Target, an HD domain-containing protein from Euryarchaeota (possibly a single domain of it): MQNEIDAMLEHVRTVLQGSGAHGFDHTLRVVRLSEEIGAREGADMDILIPAALFHDIARPLEERTGALHEEEGARMAEAYLRSIGYPEDRIAAIAHAVRAHRYSTGIDPATLEARVLSDADKLDAMGAVGIARTFMQAGERGGGIPDAVDHIRAKLLNLKDLMYTKTAREIAAKRHALLVAFLAALEEECVPAQ

Starting binder, an antibody Fv: VH: EVQLVESGGGLVQPGGSLRLSCAASGFTFSEYQMNWVRQAPGKGLEWVGQIGSYSQGGTTHYAESVKGRFTISRDDSKNSLYLQMNSLKTEDTAVYYCARFGIFNDPSRNYWGQGTTVTVSS VL: DIVMTQTPLSLSVTPGQPASISCKSSQSLLDDFDDIVLNWVLQKPGQSPQRLIYEAKNLDSGVPDRFSGSGSGTDFTLKISRVEAEDVGVYYCMQTYSYVTFGQGTKLEIK

Predicted complex (target, then binder):
């Protein structure tokens, strides 16, 4: 089982090589959050960890073709897992979690593992990493500090209310508090607009 | 409420120059990047260019069709956006809109003026 | 430069019937937070453009619920479930992911 996880990790690393903000480093942070939440919530790690590893694997394909990464990611996960003989009932659960991981798609996560993955993915948009990701994107798109601040207020401050699991809500409360403190400090440090 | 009001349109000969203004109110103008968009008669919307906020250093970016001929500027003390148009061509004939667009596309970010008409004709 | 391609360029609809407009982008419009940086803008005859939909699917304030938006990645759709006389105008898809680009526009008419 650990050898299979290590092989999946290396496979995903190779596919995501050179990807931007949803690259392999994002995948590793989501895996780490999933491990923490899943352990405390009693998730099946043989479902959850593969789902976290594969959840963004189709991002490069989406960039090239416009295919939805959650649908194509589920298909790619199924193909890989069948090729190594993974249990079929677990493959189905992994595919569901990948397909349902985005909270905005309207696909309701039906399992604990899908809920944990969705929570972990949202948590990576919060806290110190979320602040860094927001400012990096604002800069890439020709924006600045006010654009990033507006995004944090309009979107990131609401994520704590979208968590499924108790463990994720606890982590989100801490990350939310950091977002609030950061915005307050930033307002104090910035020159008032005239 | 956010308001954007363009002015300075008119008739000008090819090769001439014209300066458009946009008066902004209802928001802290210096904090936001601003855009010019134009629409030739019977044609679709075409982005002209953008100027960054005060904290972005007021950097500009232009559509290829106007690069080198048009200059966007702003005066934050007057809440005003400007478009200097030089070496005008007949294809520059359009209604010119001042606009504020958000880069993250959230609900509070898209405002358009009423437009001012520029006619480039011999 | 991100190219936005709309189809159809013209649409004539009997009142009360549905309408559908497609928009394709030359690259993904998903940002780092999985938000779709795509707007739908309506320009009614004699008026300034106004946004109807942001983030591909969210209605702006005051937009009737007969309008809906969908899509992800590079393929987007605006739908009107029952076209009314007030819906006449030119519809544009608009990306703000990298500067700004508009589709060619779709003229909606009542027949």
């Amino acid at each position: 089982m650990q050898n299979e996880i290590d092989a999946m990790l290396e496979h995903v690393r190779t596919v995501l090589q050179g990807s931007g903000a949803h690259g392999f480093d994002h995948t590793l942070r989501v895996v780490r959050l999933s491990e923490e939440i899943g352990a405390r919530e009693g998730a099946d790690m043989d479902i959850l960890i593969p789902a976290a590893l594969f959840h963004d694997i189709a991002r490069p394909l989406e960039e090239r073709t416009g295919a939805l990464h959650e649908e194509e990611g589920a298909r790619m996960a199924e193909a890989y897992l069948r090729s190594i003989g993974y249990p079929e009932d677990r493959i189905a659960a992994i595919a569901h979690a990948v397909r349902a991981h985005r909270y905005s798609t309207g696909i309701d996560p039906a399992t604990l593992e899908a809920r944990v993955l969705s929570d972990a993915d949202k948590l990576d948009a919060m806290g110190a990493v979320g602040i860094a990701r927001t400012f990096m994107q604002a800069g890439e798109r020709g924006g600045g500090i006010p654009d990033a601040v507006d995004h944090i207020r309009a979107k990131l401050l609401n994520l704590k209310d979208l968590m499924y699991t108790k463990t994720a809500r606890e982590i989100a409360a801490k990350r939310h508090a950091l977002l609030v403190a950061f915005l307050a400090a930033l307002e104090e440090e910035c020159v008032p607009a005239q | 409420e956010v308001q954007l009001v363009e002015s300075g349109g008119g008739l000008v000969q090819p090769g001439g120059s014209l300066r458009l203004s946009c008066a902004a109110s209802g928001f802290t103008f210096s904090e936001y990047q601003m855009n010019w968009v134009r629409q030739a008669p019977g044609k679709g919307l075409e982005w002209v260019g953008q100027i960054g906020s005060y904290s972005q250093g007021g950097t500009t970016h232009y559509a290829e069709s106007v690069k080198g001929r048009f200059t966007i500027s702003r005066d934050d003390s007057k809440n005003s956006l400007y478009l200097q148009m030089n070496s005008l061509k007949t294809e520059d004939t359009a209604v010119y809109y001042c606009a504020r667009f958000g880069i993250f596309n959230d609900p509070s970010r898209n405002y358009w003026g009423q437009g001012t008409t520029v006619t480039v004709s011999s | 430069d991100i190219v936005m391609t709309q189809t159809p360029l013209s649409l004539s609809v009997t009142p009360g019937q549905p309408a559908s407009i497609s928009c394709k982008s030359s690259q993904s419009l998903l940002d780092d937070f999985d938000d779709i940086v795509l707007n739908w803008v309506l320009q009614k005859p004699g008026q300034s453009p106004q946004r109807l939909i942001y983030e591909a699917k969210n209605l702006d304030s005051g937009v009737p619920d007969r309008f809906s938006g969908s899509g992800s990645g590079t393929d987007f759709t605006l739908k009107i479930s029952r076209v009314e006389a007030e819906d006449v105008g030119v519809y544009y898809c608009m990306q703000t992911y990298s500067y700004v680009t508009f589709g060619q526009g779709t003229k909606l008419e009542i027949k």

The site is largely helical and rich in charged residues. In the starting model, the heavy chain (VH) lays CDR-H3 against the target's Gln137, Ala138, Arg141, Asp147 and His151, while CDR-H2 meets a loop at Gly142 and Gly143. The light chain (VL) brings an acidic CDR-L1 to Arg59, Arg133, Arg141 and Lys155.

Binder residues always carry VH or VL here, and unprefixed residues belong to the target. Numbering runs sequentially along each chain. Every structure and outcome reflects a computed view of the interface, with nothing measured in a lab. Each variant is built on the best design so far, called the parent sequence.

## Variant 1: VH Gln56Gly and VL Thr96Asn

VH Gln56 hydrogen-bonds to the backbone of Gly142 and Gly143, and the VL Thr96 backbone bonds to Arg141. How does a variant mutating both compare with the parent sequence?

Result: It is predicted to outperform it, and both mutations are kept. VH Gly56 only grazes the target and VL Asn96 makes no steady contact, but VH Gln33 and VH Ser53 gain hydrogen bonds to the backbone from Arg141 to Gly143. Removing the long glutamine may let these neighbours settle in, though neither mutation is tested alone here.

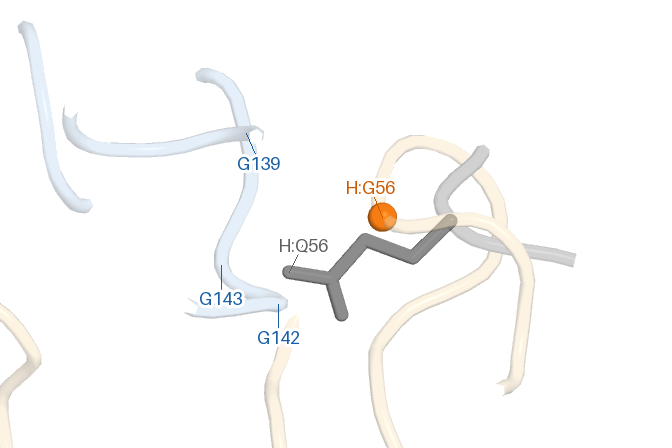
VH Gln56Gly near Gly139, Gly142 and Gly143, with the old binder laid onto the new pose, the old side chain gray, the new one orange and the target blue. Dashes in these pictures mark polar contacts in a single prediction; some don't hold up in repeat predictions, and the text doesn't count them.

## Variant 2: VH Phe104Thr and VL Asp32Leu

VH Phe104 rests against Thr134, Gln137, Ala138, Asp147 and His151, while VL Asp32 touches Ala21, His22 and Gln137. Could these mutations boost affinity?

Result: No, predicted binding falls sharply, and the parent sequence stays. VH Thr104 reaches only Asp147 and His151, whereas VL Leu32 remains in close contact. Losing the aromatic ring is a plausible cause, but either mutation could contribute.

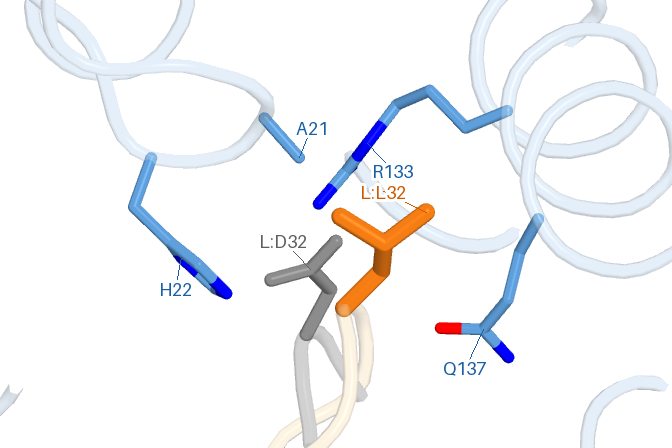
VL Asp32Leu beside Ala21, His22, Arg133 and Gln137.

## Variant 3: VH Gln33Asp and VL Phe33Asp

VH Gln33 bonds to the Arg141 backbone, and VL Phe33 lies against Arg133, Thr134 and His151. Is binding preserved, improved or reduced with aspartate at both positions?

Result: Greatly reduced in the prediction, so both are dropped. The binder cannot be placed reliably, leaving no contacts to interpret. Putting a charge where a hydrophobic ring sat may be costly.

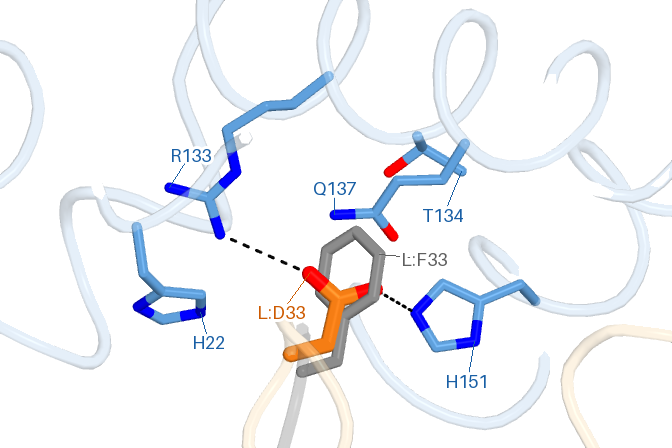
VL Phe33Asp with His22, Arg133, Thr134, Gln137 and His151.

## Variant 4: VH Ser55Thr and VL Leu59Arg

VH Ser55 skims Gly143 and Gly144, and VL Leu59 has no lasting target contact. What do these mutations do to the strength of the complex?

Result: Nothing notable is predicted, and neither is kept. Both positions remain peripheral, which may explain the tolerance, although VH Asp106 picks up contacts with His151 and Ala154.

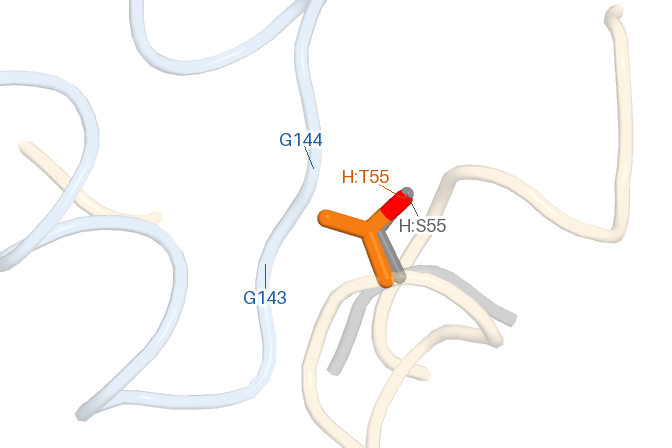
VH Ser55Thr beside Gly143 and Gly144.

## Variant 5: VH Gly102Lys and VH Pro107Leu

In CDR-H3, VH Gly102 brushes Asp147 and VH Pro107 sits on Ala154. How does this variant's affinity compare with that of the parent sequence?

Result: The predictions match closely, so the parent sequence stays. VH Lys102 forms salt bridges with Asp147 and Asp150, and VH Leu107 still meets Ala154. The new charge pairs may only repay the cost of shedding water.

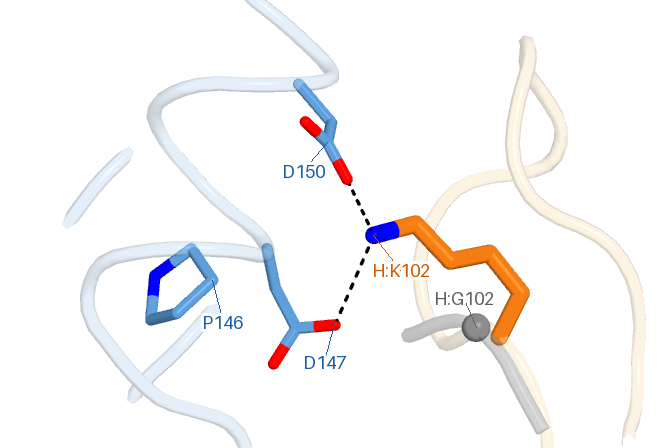
VH Gly102Lys with Pro146, Asp147 and Asp150.

## Variant 6: VH Phe29Leu

VH Phe29, in CDR-H1, makes no steady contact with the target. Could leucine here boost affinity?

Result: Yes, predicted binding improves, and the mutation joins the parent sequence. VH Leu29 also stays off the target. On the other chain, VL Asp32 gains a salt bridge to Arg133 while losing contacts with Ala21, His22 and Gln137. The contacts do not clearly explain the gain.

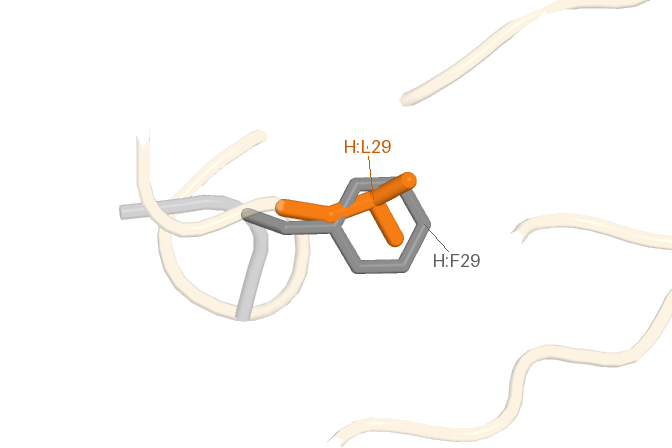
VH Phe29Leu, with no target residue near enough to draw.

## Variant 7: VH Ile103Tyr

VH Ile103 nestles against Arg141, Gly143 and Asp147, and its backbone bonds to Arg141 and Asp147. Does tyrosine preserve, improve or reduce binding?

Result: Predicted binding is reduced, so isoleucine stays. VH Tyr103 touches the same residues, but trades those backbone bonds for a bond to Arg141's main chain. The bulkier ring probably shifts how CDR-H3 sits.

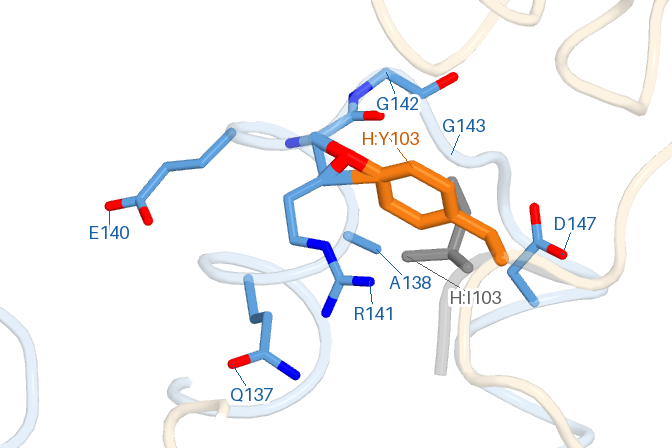
VH Ile103Tyr among target residues including Ala138, Arg141, Gly143 and Asp147.

## Variant 8: VH Gly52Asn and VH Phe101Leu

VH Gly52 just reaches Gly142, while VH Phe101 has no stable target contact. How do these mutations affect the strength of the complex?

Result: Little changes in the prediction, and neither is kept. VH Asn52 leans on Gly142 and VH Ser53 adds a bond to that glycine's backbone, but VH Ile103 loses its bond to Asp147. Gains and losses may cancel.

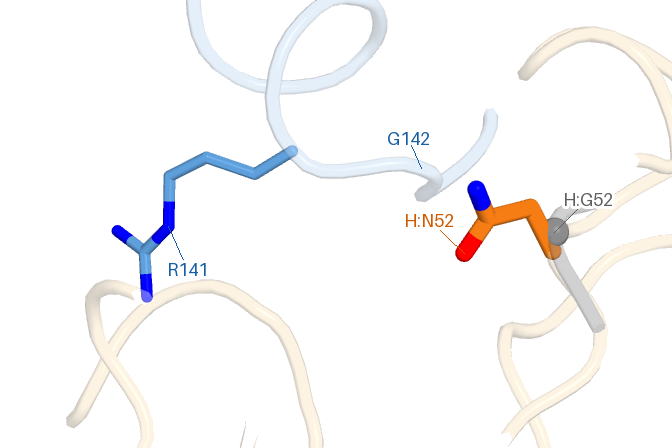
VH Gly52Asn beside Arg141 and Gly142.

## Variant 9: VL Phe33Thr

VL Phe33 now sits among Ala125, Arg133, Thr134, His151 and Leu156. How does threonine compare?

Result: It falls short of the parent sequence in predicted affinity and is dropped. VL Thr33 only brushes Gln137 and His151, and neighbouring VL Asp32 loses its bonds to Arg133. Threonine seems too small and polar to replace the ring in this partly hydrophobic pocket.

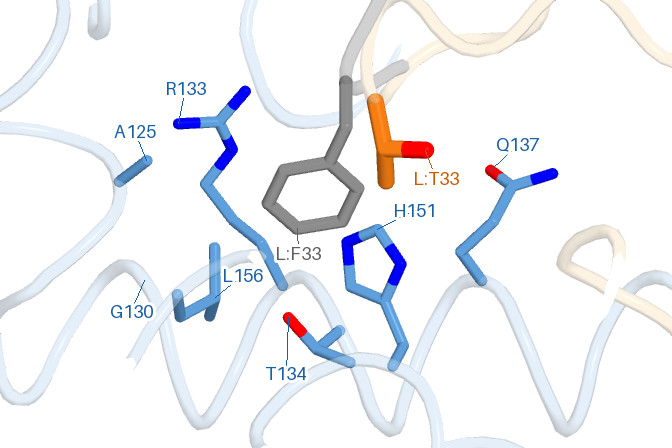
VL Phe33Thr among target residues including Ala125, Arg133, Thr134, His151 and Leu156.

## Variant 10: VH Ile103Leu and VL Glu55Ala

VH Ile103 contacts Arg141, Gly143 and Asp147, and VL Glu55 forms a salt bridge with Lys155. Could these mutations raise affinity?

Result: No, binding is expected to stay level, and the parent sequence stands. VH Leu103 still lies against Arg141 and Asp147, keeping its backbone bond to the former. VL Ala55 loses the salt bridge, which therefore looks dispensable in this pairing.

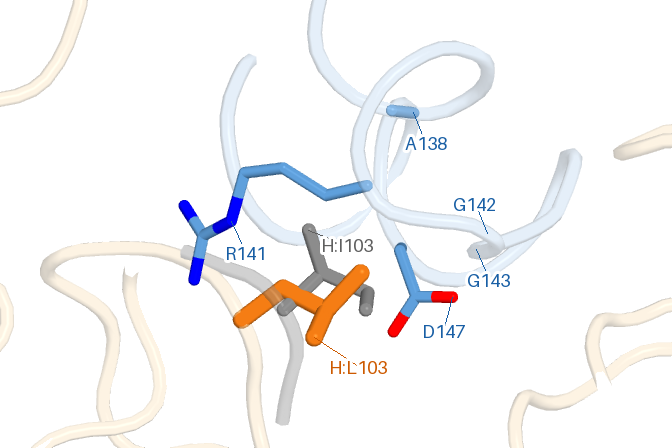
VH Ile103Leu with Ala138, Arg141, Gly142, Gly143 and Asp147.

## Variant 11: VL Tyr97Leu

VL Tyr97, in CDR-L3, makes only glancing contact with Arg141. Is binding preserved, improved or reduced with leucine?

Result: Preserved, as modelled, so the mutation is not adopted. VL Leu97 bonds to Arg141 through its backbone, suggesting that the tyrosine ring matters little.

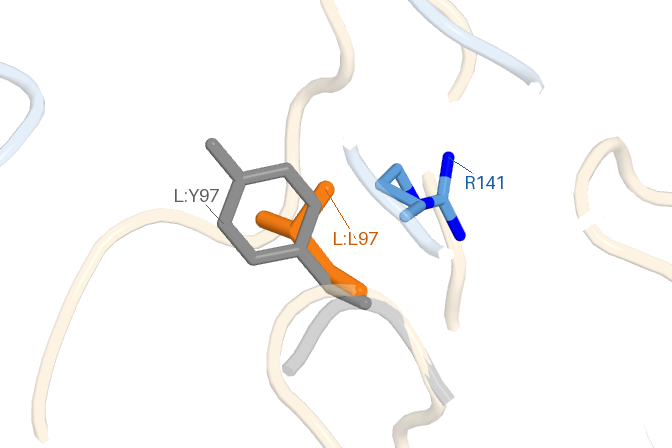
VL Tyr97Leu beside Arg141.

## Variant 12: VH Ser53Arg and VL Tyr97Glu

VH Ser53 hydrogen-bonds to the backbone of Gly142 and Gly143, while VL Tyr97 grazes Arg141. What do charged replacements do to the complex?

Result: They are predicted to weaken it severely, and both are discarded. No reliable binding pose emerges. Arginine may be too large to fit against the glycine loop, though the glutamate could share the blame.

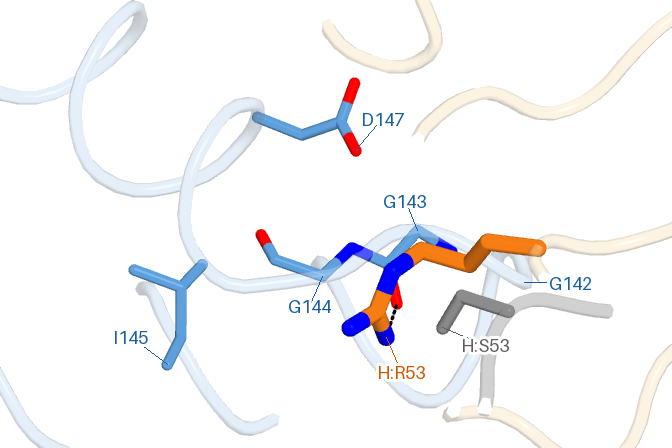
VH Ser53Arg with Gly142, Gly143, Gly144, Ile145 and Asp147.

## Variant 13: VH Asp106Ser and VL Asn96Thr

VH Asp106 touches Ala154 and bonds to the His151 backbone, while the VL Asn96 backbone now bonds to Arg141. How does this variant measure up?

Result: It closely matches the parent sequence in predicted affinity and is set aside. VH Ser106 bonds to Asp150, and VL Thr96 scarcely reaches Arg141. Restoring this threonine without evident cost hints that VH Gln56Gly mattered more in variant 1.

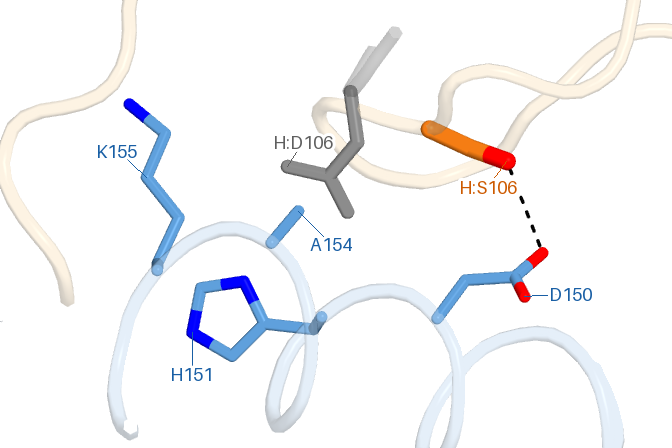
VH Asp106Ser with Asp150, His151, Ala154 and Lys155.

## Variant 14: VH Gly56Thr

VH Gly56 lightly touches Gly139, Gly142 and Gly143. Could threonine boost affinity?

Result: No, computed binding stays level, and glycine remains. VH Thr56 rests on Gly139 and Gly142, while VH Ile103 loses its bond to Asp147. Apparently a short side chain serves as well as none.

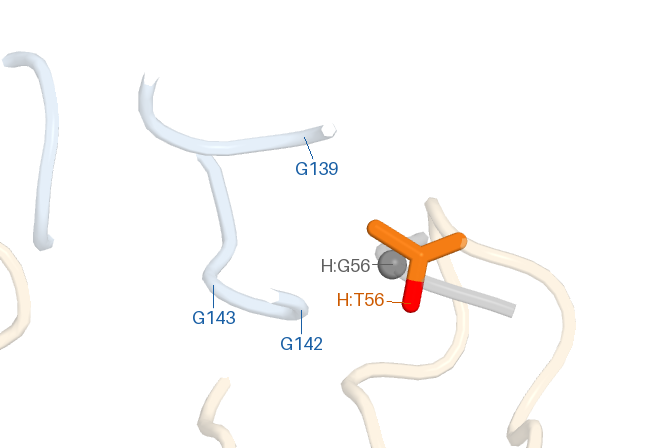
VH Gly56Thr near Gly139, Gly142 and Gly143.

## Variant 15: VL Leu30Trp

VL Leu30, in CDR-L1, leans on Glu62. Does tryptophan preserve, improve or reduce binding?

Result: Predicted binding is preserved, and the parent sequence stays. VL Trp30 spreads across Glu62, Leu68 and Arg102, but VL Phe33 loses Ala125 and Leu156, and VL Asp32 loses its salt bridge to Arg133. Extra contact in one part of the loop may come at the expense of another.

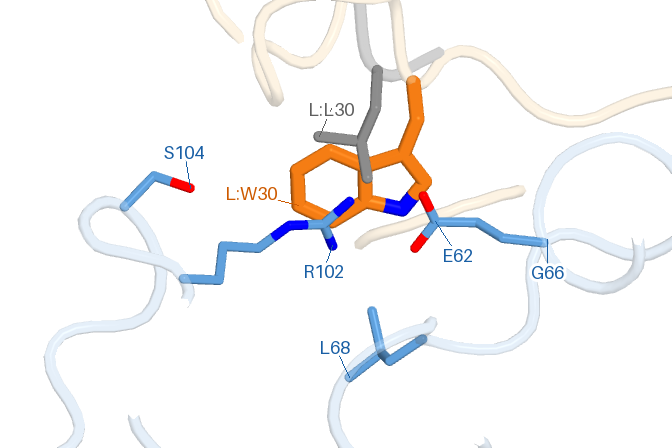
VL Leu30Trp with Glu62, Gly66, Leu68, Arg102 and Ser104.

## Variant 16: VL Gln27Tyr and VL Asp34Tyr

VL Gln27 skims Glu63. VL Asp34 forms salt bridges with Arg59 and Arg102, despite lying near acidic Glu62 and Asp121. What do two tyrosines do to the complex?

Result: They weaken it in the prediction and are dropped. VL Tyr27 meets Glu63 and Gly66, while VL Tyr34 lies against Arg102 and Tyr103 and bonds to Asp121. These contacts may not make up for the lost salt bridges, but neither mutation is isolated.

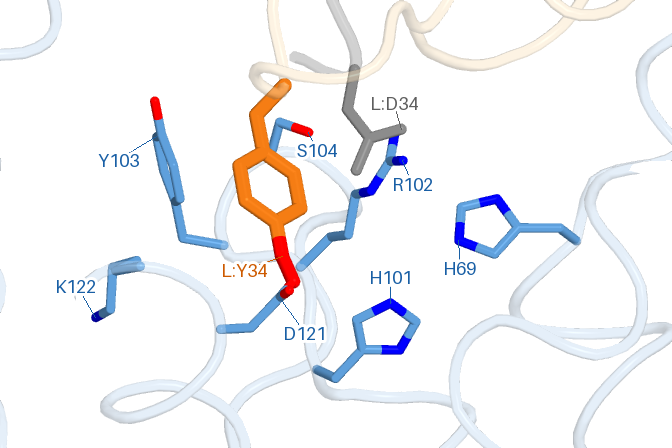
VL Asp34Tyr among target residues including Arg102, Tyr103 and Asp121.

## Variant 17: VH Gly52Asn and VH Asp106His

VH Gly52 grazes Gly142, and VH Asp106 contacts His151 and Ala154. How does this pairing compare with the parent sequence?

Result: It is predicted to bind better, and both mutations are kept. VH Asn52 rests on Gly142, VH Ser53 gains a bond to that residue's backbone, and VH His106 lies against Ala154 and Lys155. VL Asp32 also regains Ala21 and His22. VH Gly52Asn brings no gain with a different partner in variant 8, which points tentatively to the histidine or the combination.

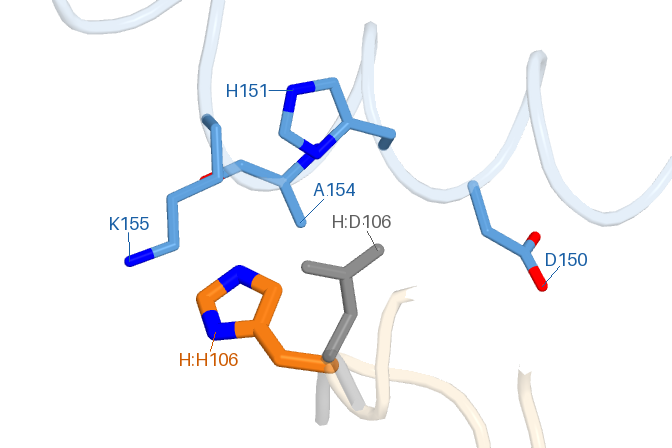
VH Asp106His with Asp150, His151, Ala154 and Lys155.

## What the target wants

Variant 17 is the best design overall, with a confidently modelled interface and predicted binding far better than at the start. It carries VH Phe29Leu, VH Gly52Asn, VH Gln56Gly, VH Asp106His and VL Thr96Asn.

Final sequence: VH: EVQLVESGGGLVQPGGSLRLSCAASGFTLSEYQMNWVRQAPGKGLEWVGQINSYSGGGTTHYAESVKGRFTISRDDSKNSLYLQMNSLKTEDTAVYYCARFGIFNHPSRNYWGQGTTVTVSS VL: DIVMTQTPLSLSVTPGQPASISCKSSQSLLDDFDDIVLNWVLQKPGQSPQRLIYEAKNLDSGVPDRFSGSGSGTDFTLKISRVEAEDVGVYYCMQNYSYVTFGQGTKLEIK

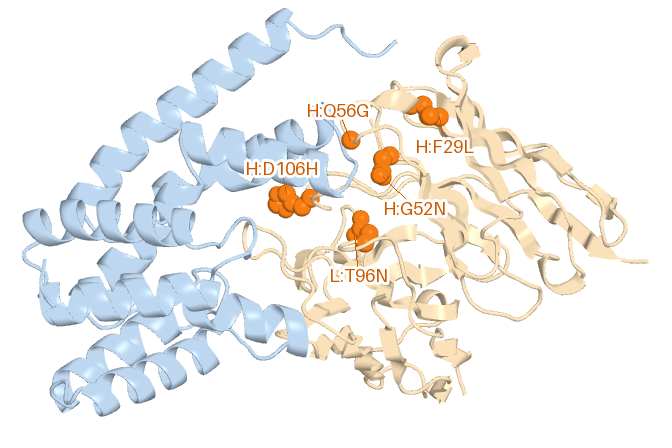
The final complex, with the target pale blue, the binder pale orange and side chains that differ from the start as orange spheres.

The predictions favor aromatic rings against the target's helices around Thr134 and His151, at VL Phe33 and, less certainly, VH Phe104. Beside them, VH position 103 suits an aliphatic side chain, isoleucine or leucine, against Arg141 and Asp147.

At the glycine loop, they favor compact residues that allow hydrogen bonding to the target's backbone: VH Ser53, with glycine or threonine at VH position 56. They also lean toward keeping VL Asp34 near Arg59 and Arg102, pairing VH Asn52 with VH His106, and using VH Leu29, whose benefit is unexplained.

Added salt bridges or bulk need not raise predicted affinity. The changes the predictions discourage are small or charged replacements for the two interface phenylalanines, tyrosine at VH position 103 and, probably, a long charged side chain at VH position 53.